# Side-chain choices in a minibinder for elongation factor 1-beta

An aspartate lies on a strand of elongation factor 1-beta from Methanomicrobiales, with a glutamate on one side and a lysine close by on the other. This charged stretch and the hydrophobic side chains of nearby strands form the target site for a helical minibinder of 79 residues.

Target sequence: MGEVVVILKIMPESPDVDLEKLQADIRAKVSGIEDMKVEPIGFGLSAIKIAMITEDDEGAGDKIEGLFSQIPGIDRTEIESLNRLL

Starting binder sequence: PTPLERERIEYIELVRGYSSLIRKLIRNRIAAGESGDNVKRPVVDSVINVMAQVGGASPMEQEIIKEYVAEQYEEIKAQ

Here is the predicted structure of the unmutated complex.
């Protein structure tokens, strides 16, 4: 019933991934993005941090993982927080 | 534009990315019967908290969020 704000951490496959292209691919595929930034995580790697709004249903986590898995260059997607829009 | 004005323009583009979240939060609180600062202040706090989780909210960005929330509140209230 209603919507949530989800904070995501996107882990690239390798340091060789073109992060500008990856961000563009994410914006082209994913709706509801409020903010997206690159964050250094150490060892020559950076993650992409995203704030997005999505429907609060039981399958939201699975839908997010499925959607991002279609985008080349992503190793994994981690949900860092999920909060209701109240 | 001056260097300060250019920096502010850049941050306005960031705040526009948050417009959907801001408007939803404002509408929810108005629908709950709240008005004025009881709407604006918690909305600002919530947005700044989201920004902090993604990459941080500088003092400049926080001021821009406050201004934008105030503008959006007046617009939505007038509807």
């Amino acid at each position: 019933m209603g919507e949530v704000v989800v904070i995501l951490k996107i882990m690239p496959e390798s340091p060789d991934v073109d992060l500008e292209k990856l961000q563009a691919d994410i914006r082209a595929k994913v709706s509801g993005i409020e903010d997206m930034k690159v964050e250094p995580i150490g060892f020559g790697l950076s993650a992409i941090k995203i704030a997005m709004i999505t429907e609060d249903d039981e399958g939201a986590g699975d839908k997010i993982e499925g959607l991002f898995s279609q985008i080349p260059g992503i190793d994994r997607t981690e949900i860092e927080s999920l909060n209701r829009l109240l | 534009p001056t260097p300060l004005e250019r920096e502010r323009i850049e941050y306005i583009e960031l705040v526009r990315g948050y417009s959907s979240l801001i408007r939803k939060l404002i509408r929810n609180r108005i629908a709950a019967g709240e008005s004025g600062d009881n709407v604006k202040r918690p909305v600002v706090d919530s947005v700044i908290n989201v920004m902090a989780q993604v990459g941080g909210a500088s003092p400049m960005e926080q001021e821009i969020i406050k201004e934008y929330v105030a503008e959006q509140y007046e617009e939505i209230k007038a509807q």

All structures here are predictions, and each verdict on binding is computed from them rather than measured. Every trial mutates the best design so far, called the working design, and is compared with it.

Trial 1. Y18N, in helix 1, is predicted to be severely damaging. The binder's Tyr18 packs against target Glu34 and Asp35 and hydrogen-bonds to Asp35, whereas the variant has no reliable binding pose. Asparagine can form hydrogen bonds, but probably lacks the reach and packing surface of the ring.

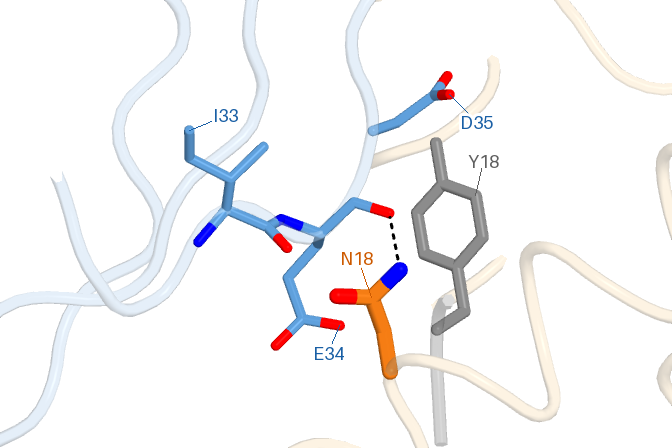
Y18N is shown with the old side chain in gray, the new one in orange, and target Ile33, Glu34 and Asp35 in blue. Only one of the repeated predictions is pictured each time, with dashes for its possible hydrogen bonds; a bond that most other predictions lack is treated as absent in the text.

Trial 2. With L21N, also in helix 1, predicted affinity falls sharply. Leu21 lies against target Glu34, Ile53 and Leu85 and makes a backbone hydrogen bond with Glu34. The variant cannot be placed with confidence, perhaps because a polar amide suits this partly hydrophobic patch poorly.

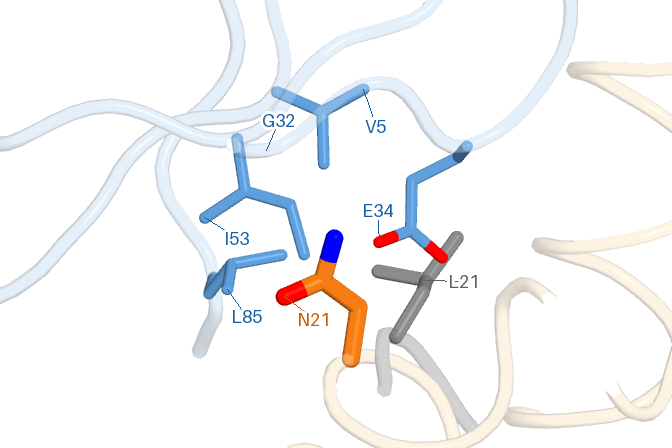
L21N is overlaid on the earlier pose near target Val5, Glu34, Ile53 and Leu85.

Trial 3. E67R+K77A is predicted to be damaging. Both positions are in helix 3, and neither touches the target consistently before or after mutation, so the contacts do not explain the loss.

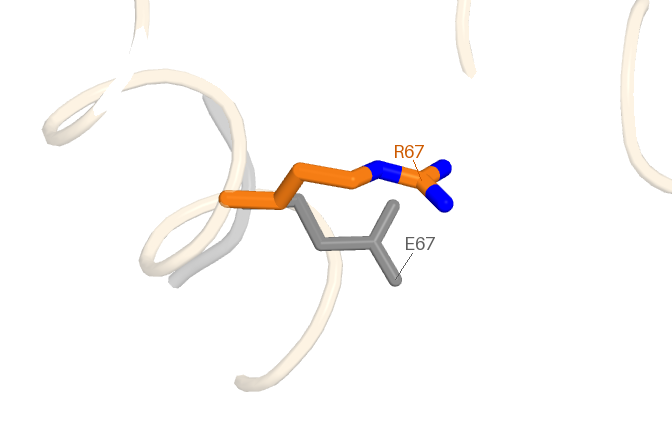
E67R is shown with no target residue close enough to draw.

Trial 4. Y18H brings a large fall in predicted affinity, and the pose becomes uncertain. Histidine retains an aromatic ring, but this smaller ring may be unable to cover target Glu34 while reaching Asp35 as tyrosine does.

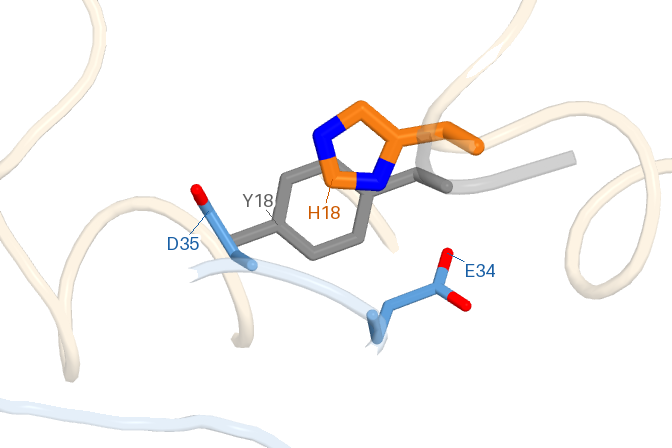
Y18H appears beside target Glu34 and Asp35.

Trial 5. Y18L+V50T is predicted to be highly damaging. Leucine removes the hydroxyl available to target Asp35, while threonine adds polarity where Val50, in helix 2, rests on target Val5. No dependable pose emerges, and this trial cannot separate the two effects.

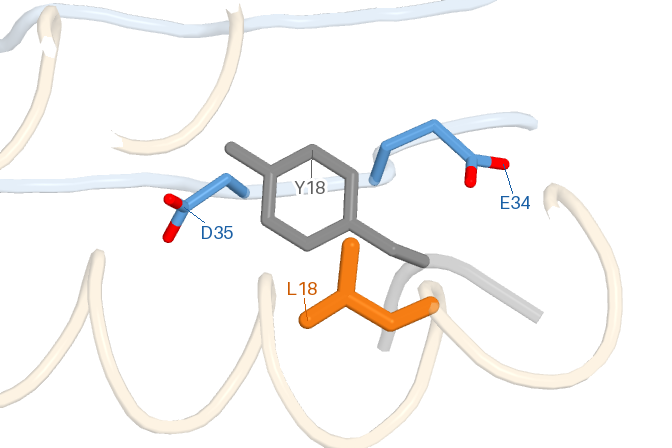
Y18L is overlaid on the earlier pose beside target Glu34 and Asp35.

Trial 6. Predicted affinity falls steeply with Y18R. A positive charge might seem a match for target Glu34 and Asp35, yet the variant finds no convincing placement. Tyrosine's shape and hydrogen-bond geometry appear to matter more here than charge.

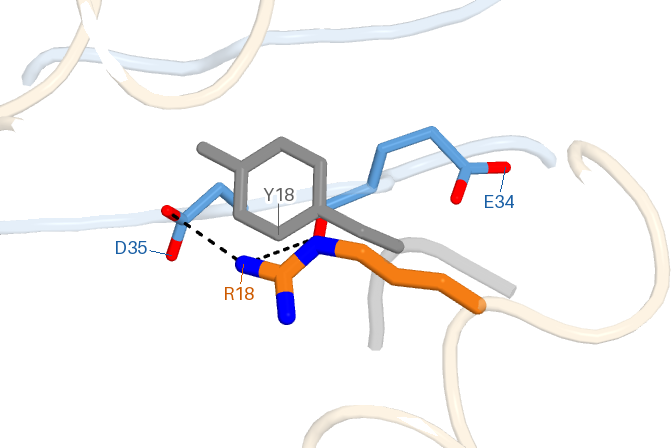
Y18R is drawn with target Glu34 and Asp35.

Trial 7. G55A, in the loop after helix 2, is predicted to be strongly damaging. Gly55 only grazes target Lys37, but adding a methyl group leaves the pose unresolved. The loop may need a backbone conformation that glycine adopts more easily than alanine.

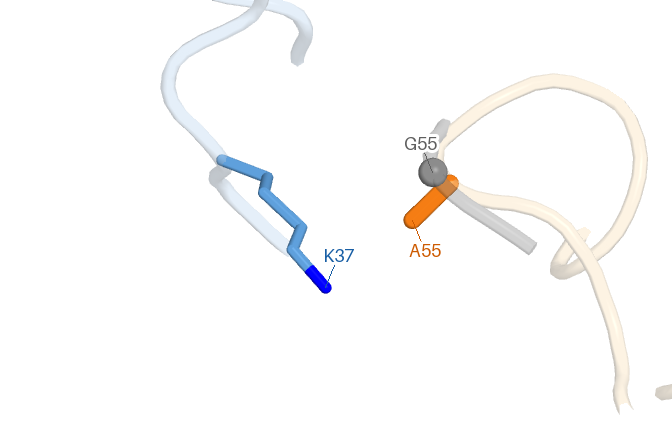
G55A is shown near target Lys37.

Trial 8. With L21F+V50I, predicted affinity falls a long way. Both mutations enlarge side chains that already meet the target, Leu21 at Glu34, Ile53 and Leu85, and Val50 at Val5. Crowding could explain the lack of a reliable pose, although neither mutation can be blamed individually.

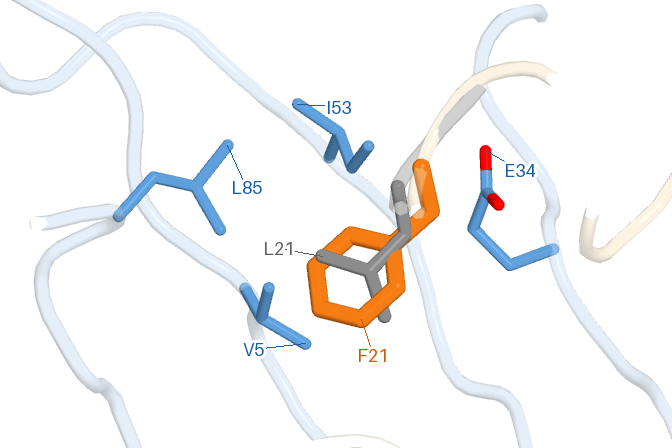
L21F is superimposed on the earlier pose with target Val5, Glu34, Ile53 and Leu85.

Trial 9. G17F is predicted to be very damaging. Gly17, in helix 1, makes only faint contact with target Ile33 and Glu34, and the variant has no well-defined pose. A bulky ring probably cannot fit where the helix passes close to the target.

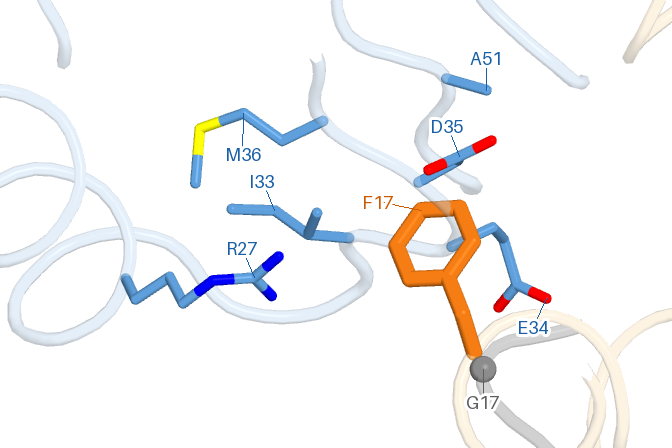
G17F is overlaid on the earlier pose among target Arg27, Ile33, Glu34, Asp35, Met36 and Ala51.

Trial 10. L21N+N28G causes a steep fall in predicted affinity and gives no trustworthy pose. Asn28, in helix 1, only brushes target Leu85 and Leu86. Because L21N alone does comparable harm, lost leucine packing may be explanation enough.

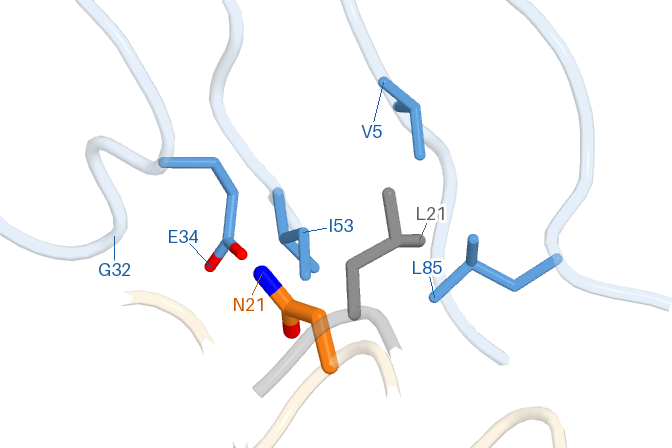
L21N is placed on the earlier pose near target Val5, Glu34, Ile53 and Leu85.

Trial 11. S20N+V50T is predicted to be advantageous. Asn20, in helix 1, lightly touches target Glu34 and Ile53, as serine does. Thr50 exchanges valine's packing on target Val5 for glancing contacts with Val5, Ile7 and Ala51, and the binder's Leu21 now packs against Val5. The interface may settle into a better fit, though neither mutation can be given sole credit. Both enter the working design.

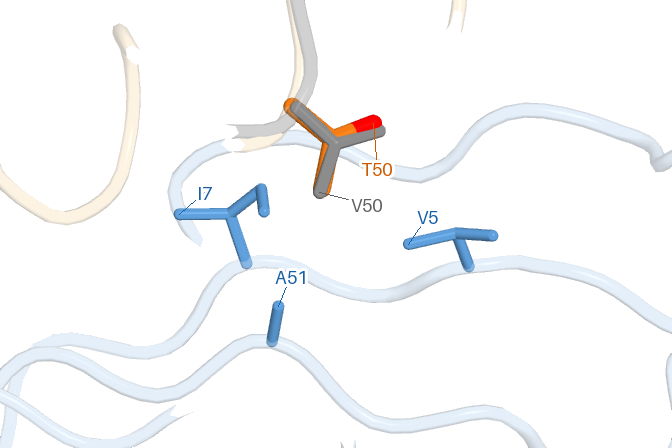
V50T is shown with target Val5, Ile7 and Ala51.

Trial 12. A32M is predicted to be tolerated. Neither side chain at this helix 1 position makes lasting contact with the target, which probably explains why the extra hydrophobic surface adds nothing. The working design keeps Ala32.

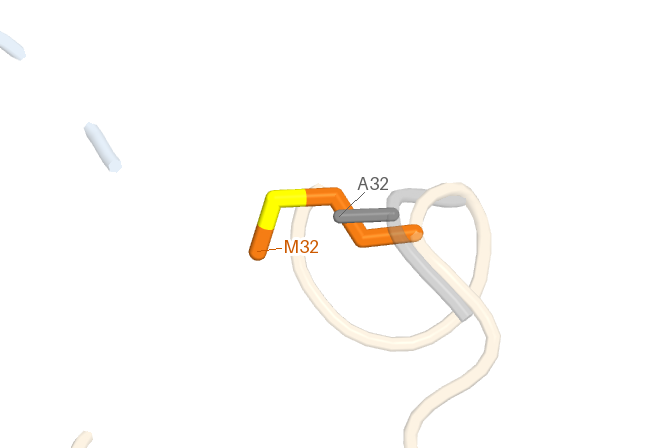
A32M appears with no target residue near enough to include.

Trial 13. With L14R, predicted affinity rises sharply. Leu14, in helix 1, has no stable target contact, whereas Arg14 packs against target Asp35 and Lys37 and forms a salt bridge with Asp35. These contacts apparently outweigh any repulsion from the nearby positive charge of Lys37. L14R joins the working design.

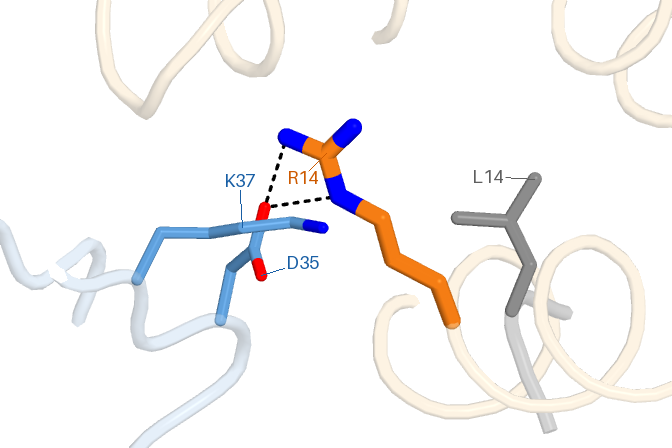
L14R is shown beside target Asp35 and Lys37.

Trial 14. R14P+L25Y is predicted to be severely damaging. Pro14 loses the salt bridge and merely skims target Arg27, while Tyr25, further along helix 1, rests on target Leu85 as leucine does. The binder's Arg16 now pairs with target Asp35 and packs near the like charge of Lys37, suggesting a shifted pose. Proline may also distort the helix, but its effect is not isolated.

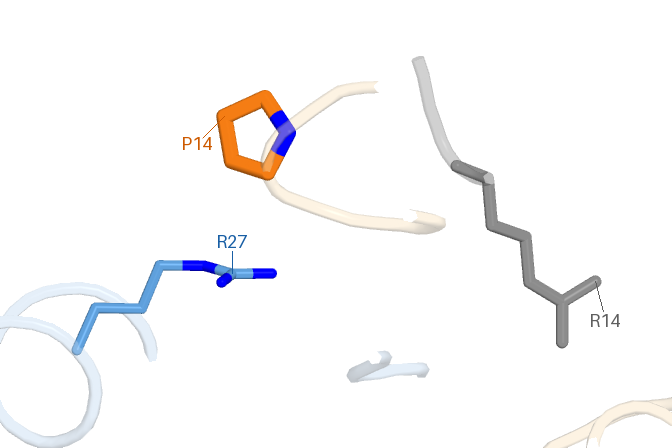
R14P is shown near target Arg27, with the old binder laid onto the new pose.

Trial 15. L21M leaves predicted affinity about the same. Methionine keeps the packing on target Val5 and the backbone hydrogen bond with Glu34, although packing on Ile53 and Leu85 is lost. A flexible hydrophobic chain seems an adequate substitute, but the working design retains leucine.

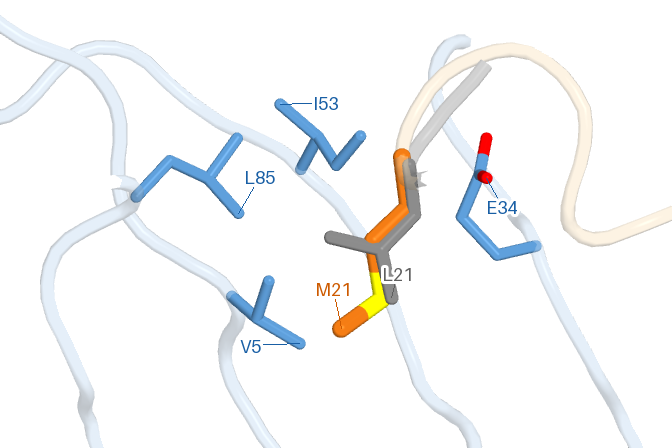
L21M is drawn among target Val5, Glu34, Ile53 and Leu85.

Trial 16. Y18R, now tested with Arg14, Asn20 and Thr50 present, is again predicted to be highly damaging. No reliable pose remains, so the added salt bridge apparently cannot replace tyrosine's contacts with target Glu34 and Asp35.

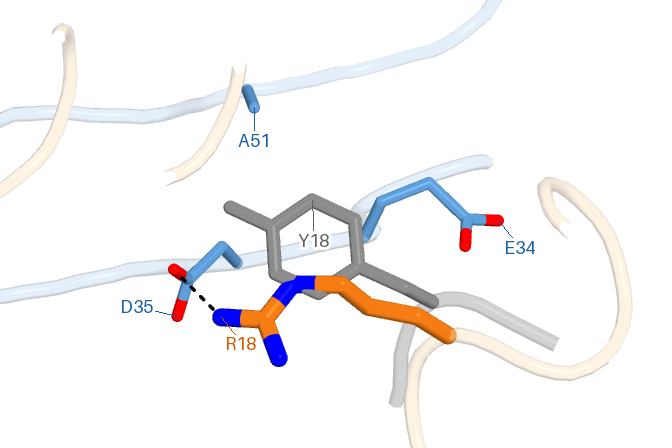
Y18R appears next to target Glu34 and Asp35.

Trial 17. Q53L, in helix 2, is predicted to be tolerated. Leucine preserves the packing on target Ile7 and the backbone hydrogen bond with Lys49, but gives up glutamine's hydrogen bond to Ser81. That bond may therefore contribute little overall. Gln53 stays in the working design.

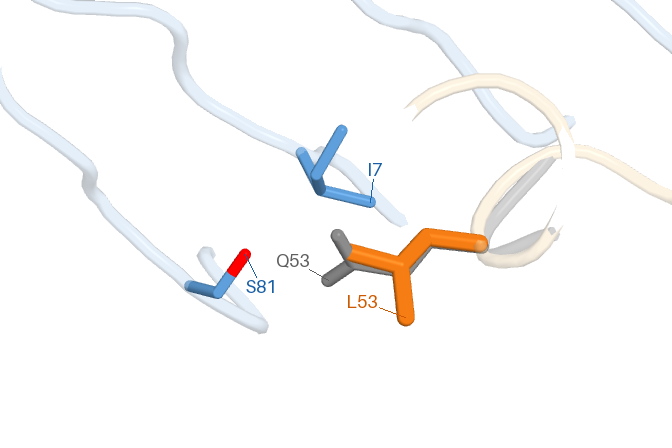
Q53L is shown with target Ile7 and Ser81.

Trial 18. Predicted affinity holds steady with V54L. Val54, in the loop after helix 2, lies against target Asp35, Met36, Lys37, Lys49 and Ala51. Leucine loses Met36 and gains Ile7 and Ile50, which seems an even exchange. The mutation is not carried forward.

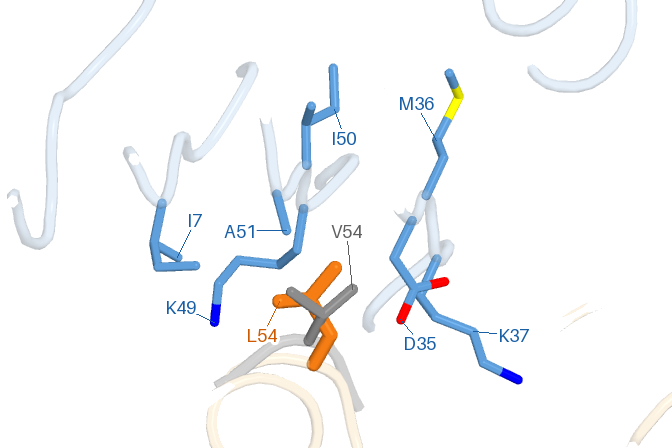
V54L is drawn among target Ile7, Asp35, Met36, Lys37, Lys49, Ile50 and Ala51.

Trial 19. L21N, repeated in the current working design, makes predicted affinity fall sharply. Asn21 touches and hydrogen-bonds to target Glu34, but leucine's packing on Val5, Ile53 and Leu85 disappears. The binder's Asn20 also loses a hydrogen bond it has by now formed with Glu34, and its Lys24 no longer packs against Ile53. A polar contact appears to be poor compensation for leaving the hydrophobic patch.

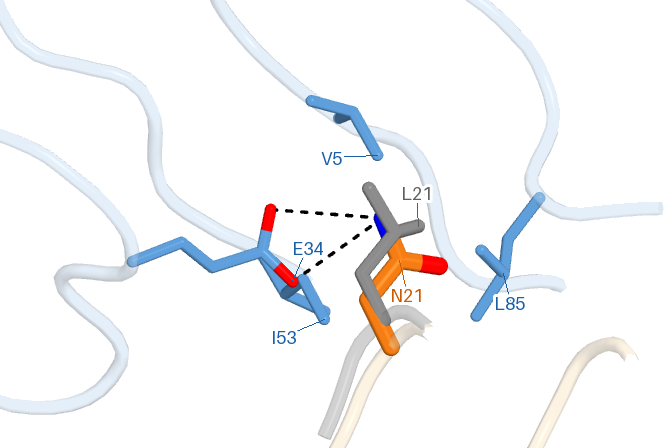
L21N is shown with target Val5, Glu34, Ile53 and Leu85.

The best design overall is that of trial 13, which carries L14R+S20N+V50T. Its predicted affinity is far above that of the start, and its interface is modelled with confidence.

Final binder sequence: PTPLERERIEYIERVRGYSNLIRKLIRNRIAAGESGDNVKRPVVDSVINTMAQVGGASPMEQEIIKEYVAEQYEEIKAQ

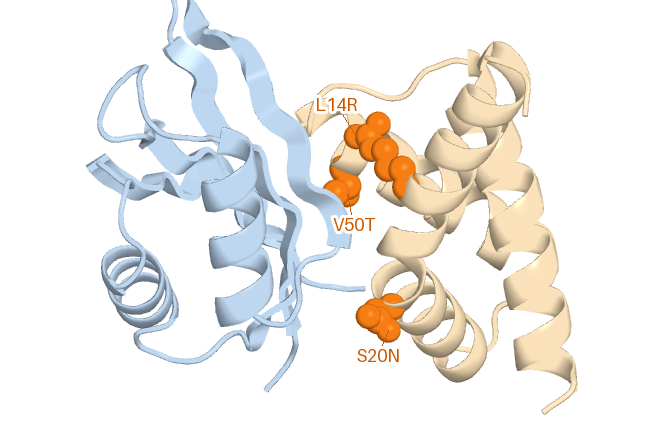
The final complex shows the target in pale blue and the binder in pale orange, with side chains that differ from the start as orange spheres.

The predictions favor a binder that engages both the acidic strand and the hydrophobic patch from helix 1. Target Asp35 is best served by arginine at binder position 14, for a salt bridge, and tyrosine at 18, for a hydrogen bond and packing that extends to Glu34. Position 21 calls for leucine or methionine against the hydrophobic patch. Around these, the binder's Lys24 pairs with target Glu3, and its Leu25 and Asn28 rest on target Leu85 and Leu86, respectively.

Binder Asn20 and Thr50 are favored as a pair. Positions 53 and 54 extend the packing across the target's strands and allow some latitude, each accepting leucine in place of its glutamine or valine. The predictions disfavor replacing the binder's Tyr18, even with a positive charge, putting a polar amide at 21, combining Pro14 with Tyr25, enlarging 21 and 50 together, or adding bulk at Gly17 or Gly55.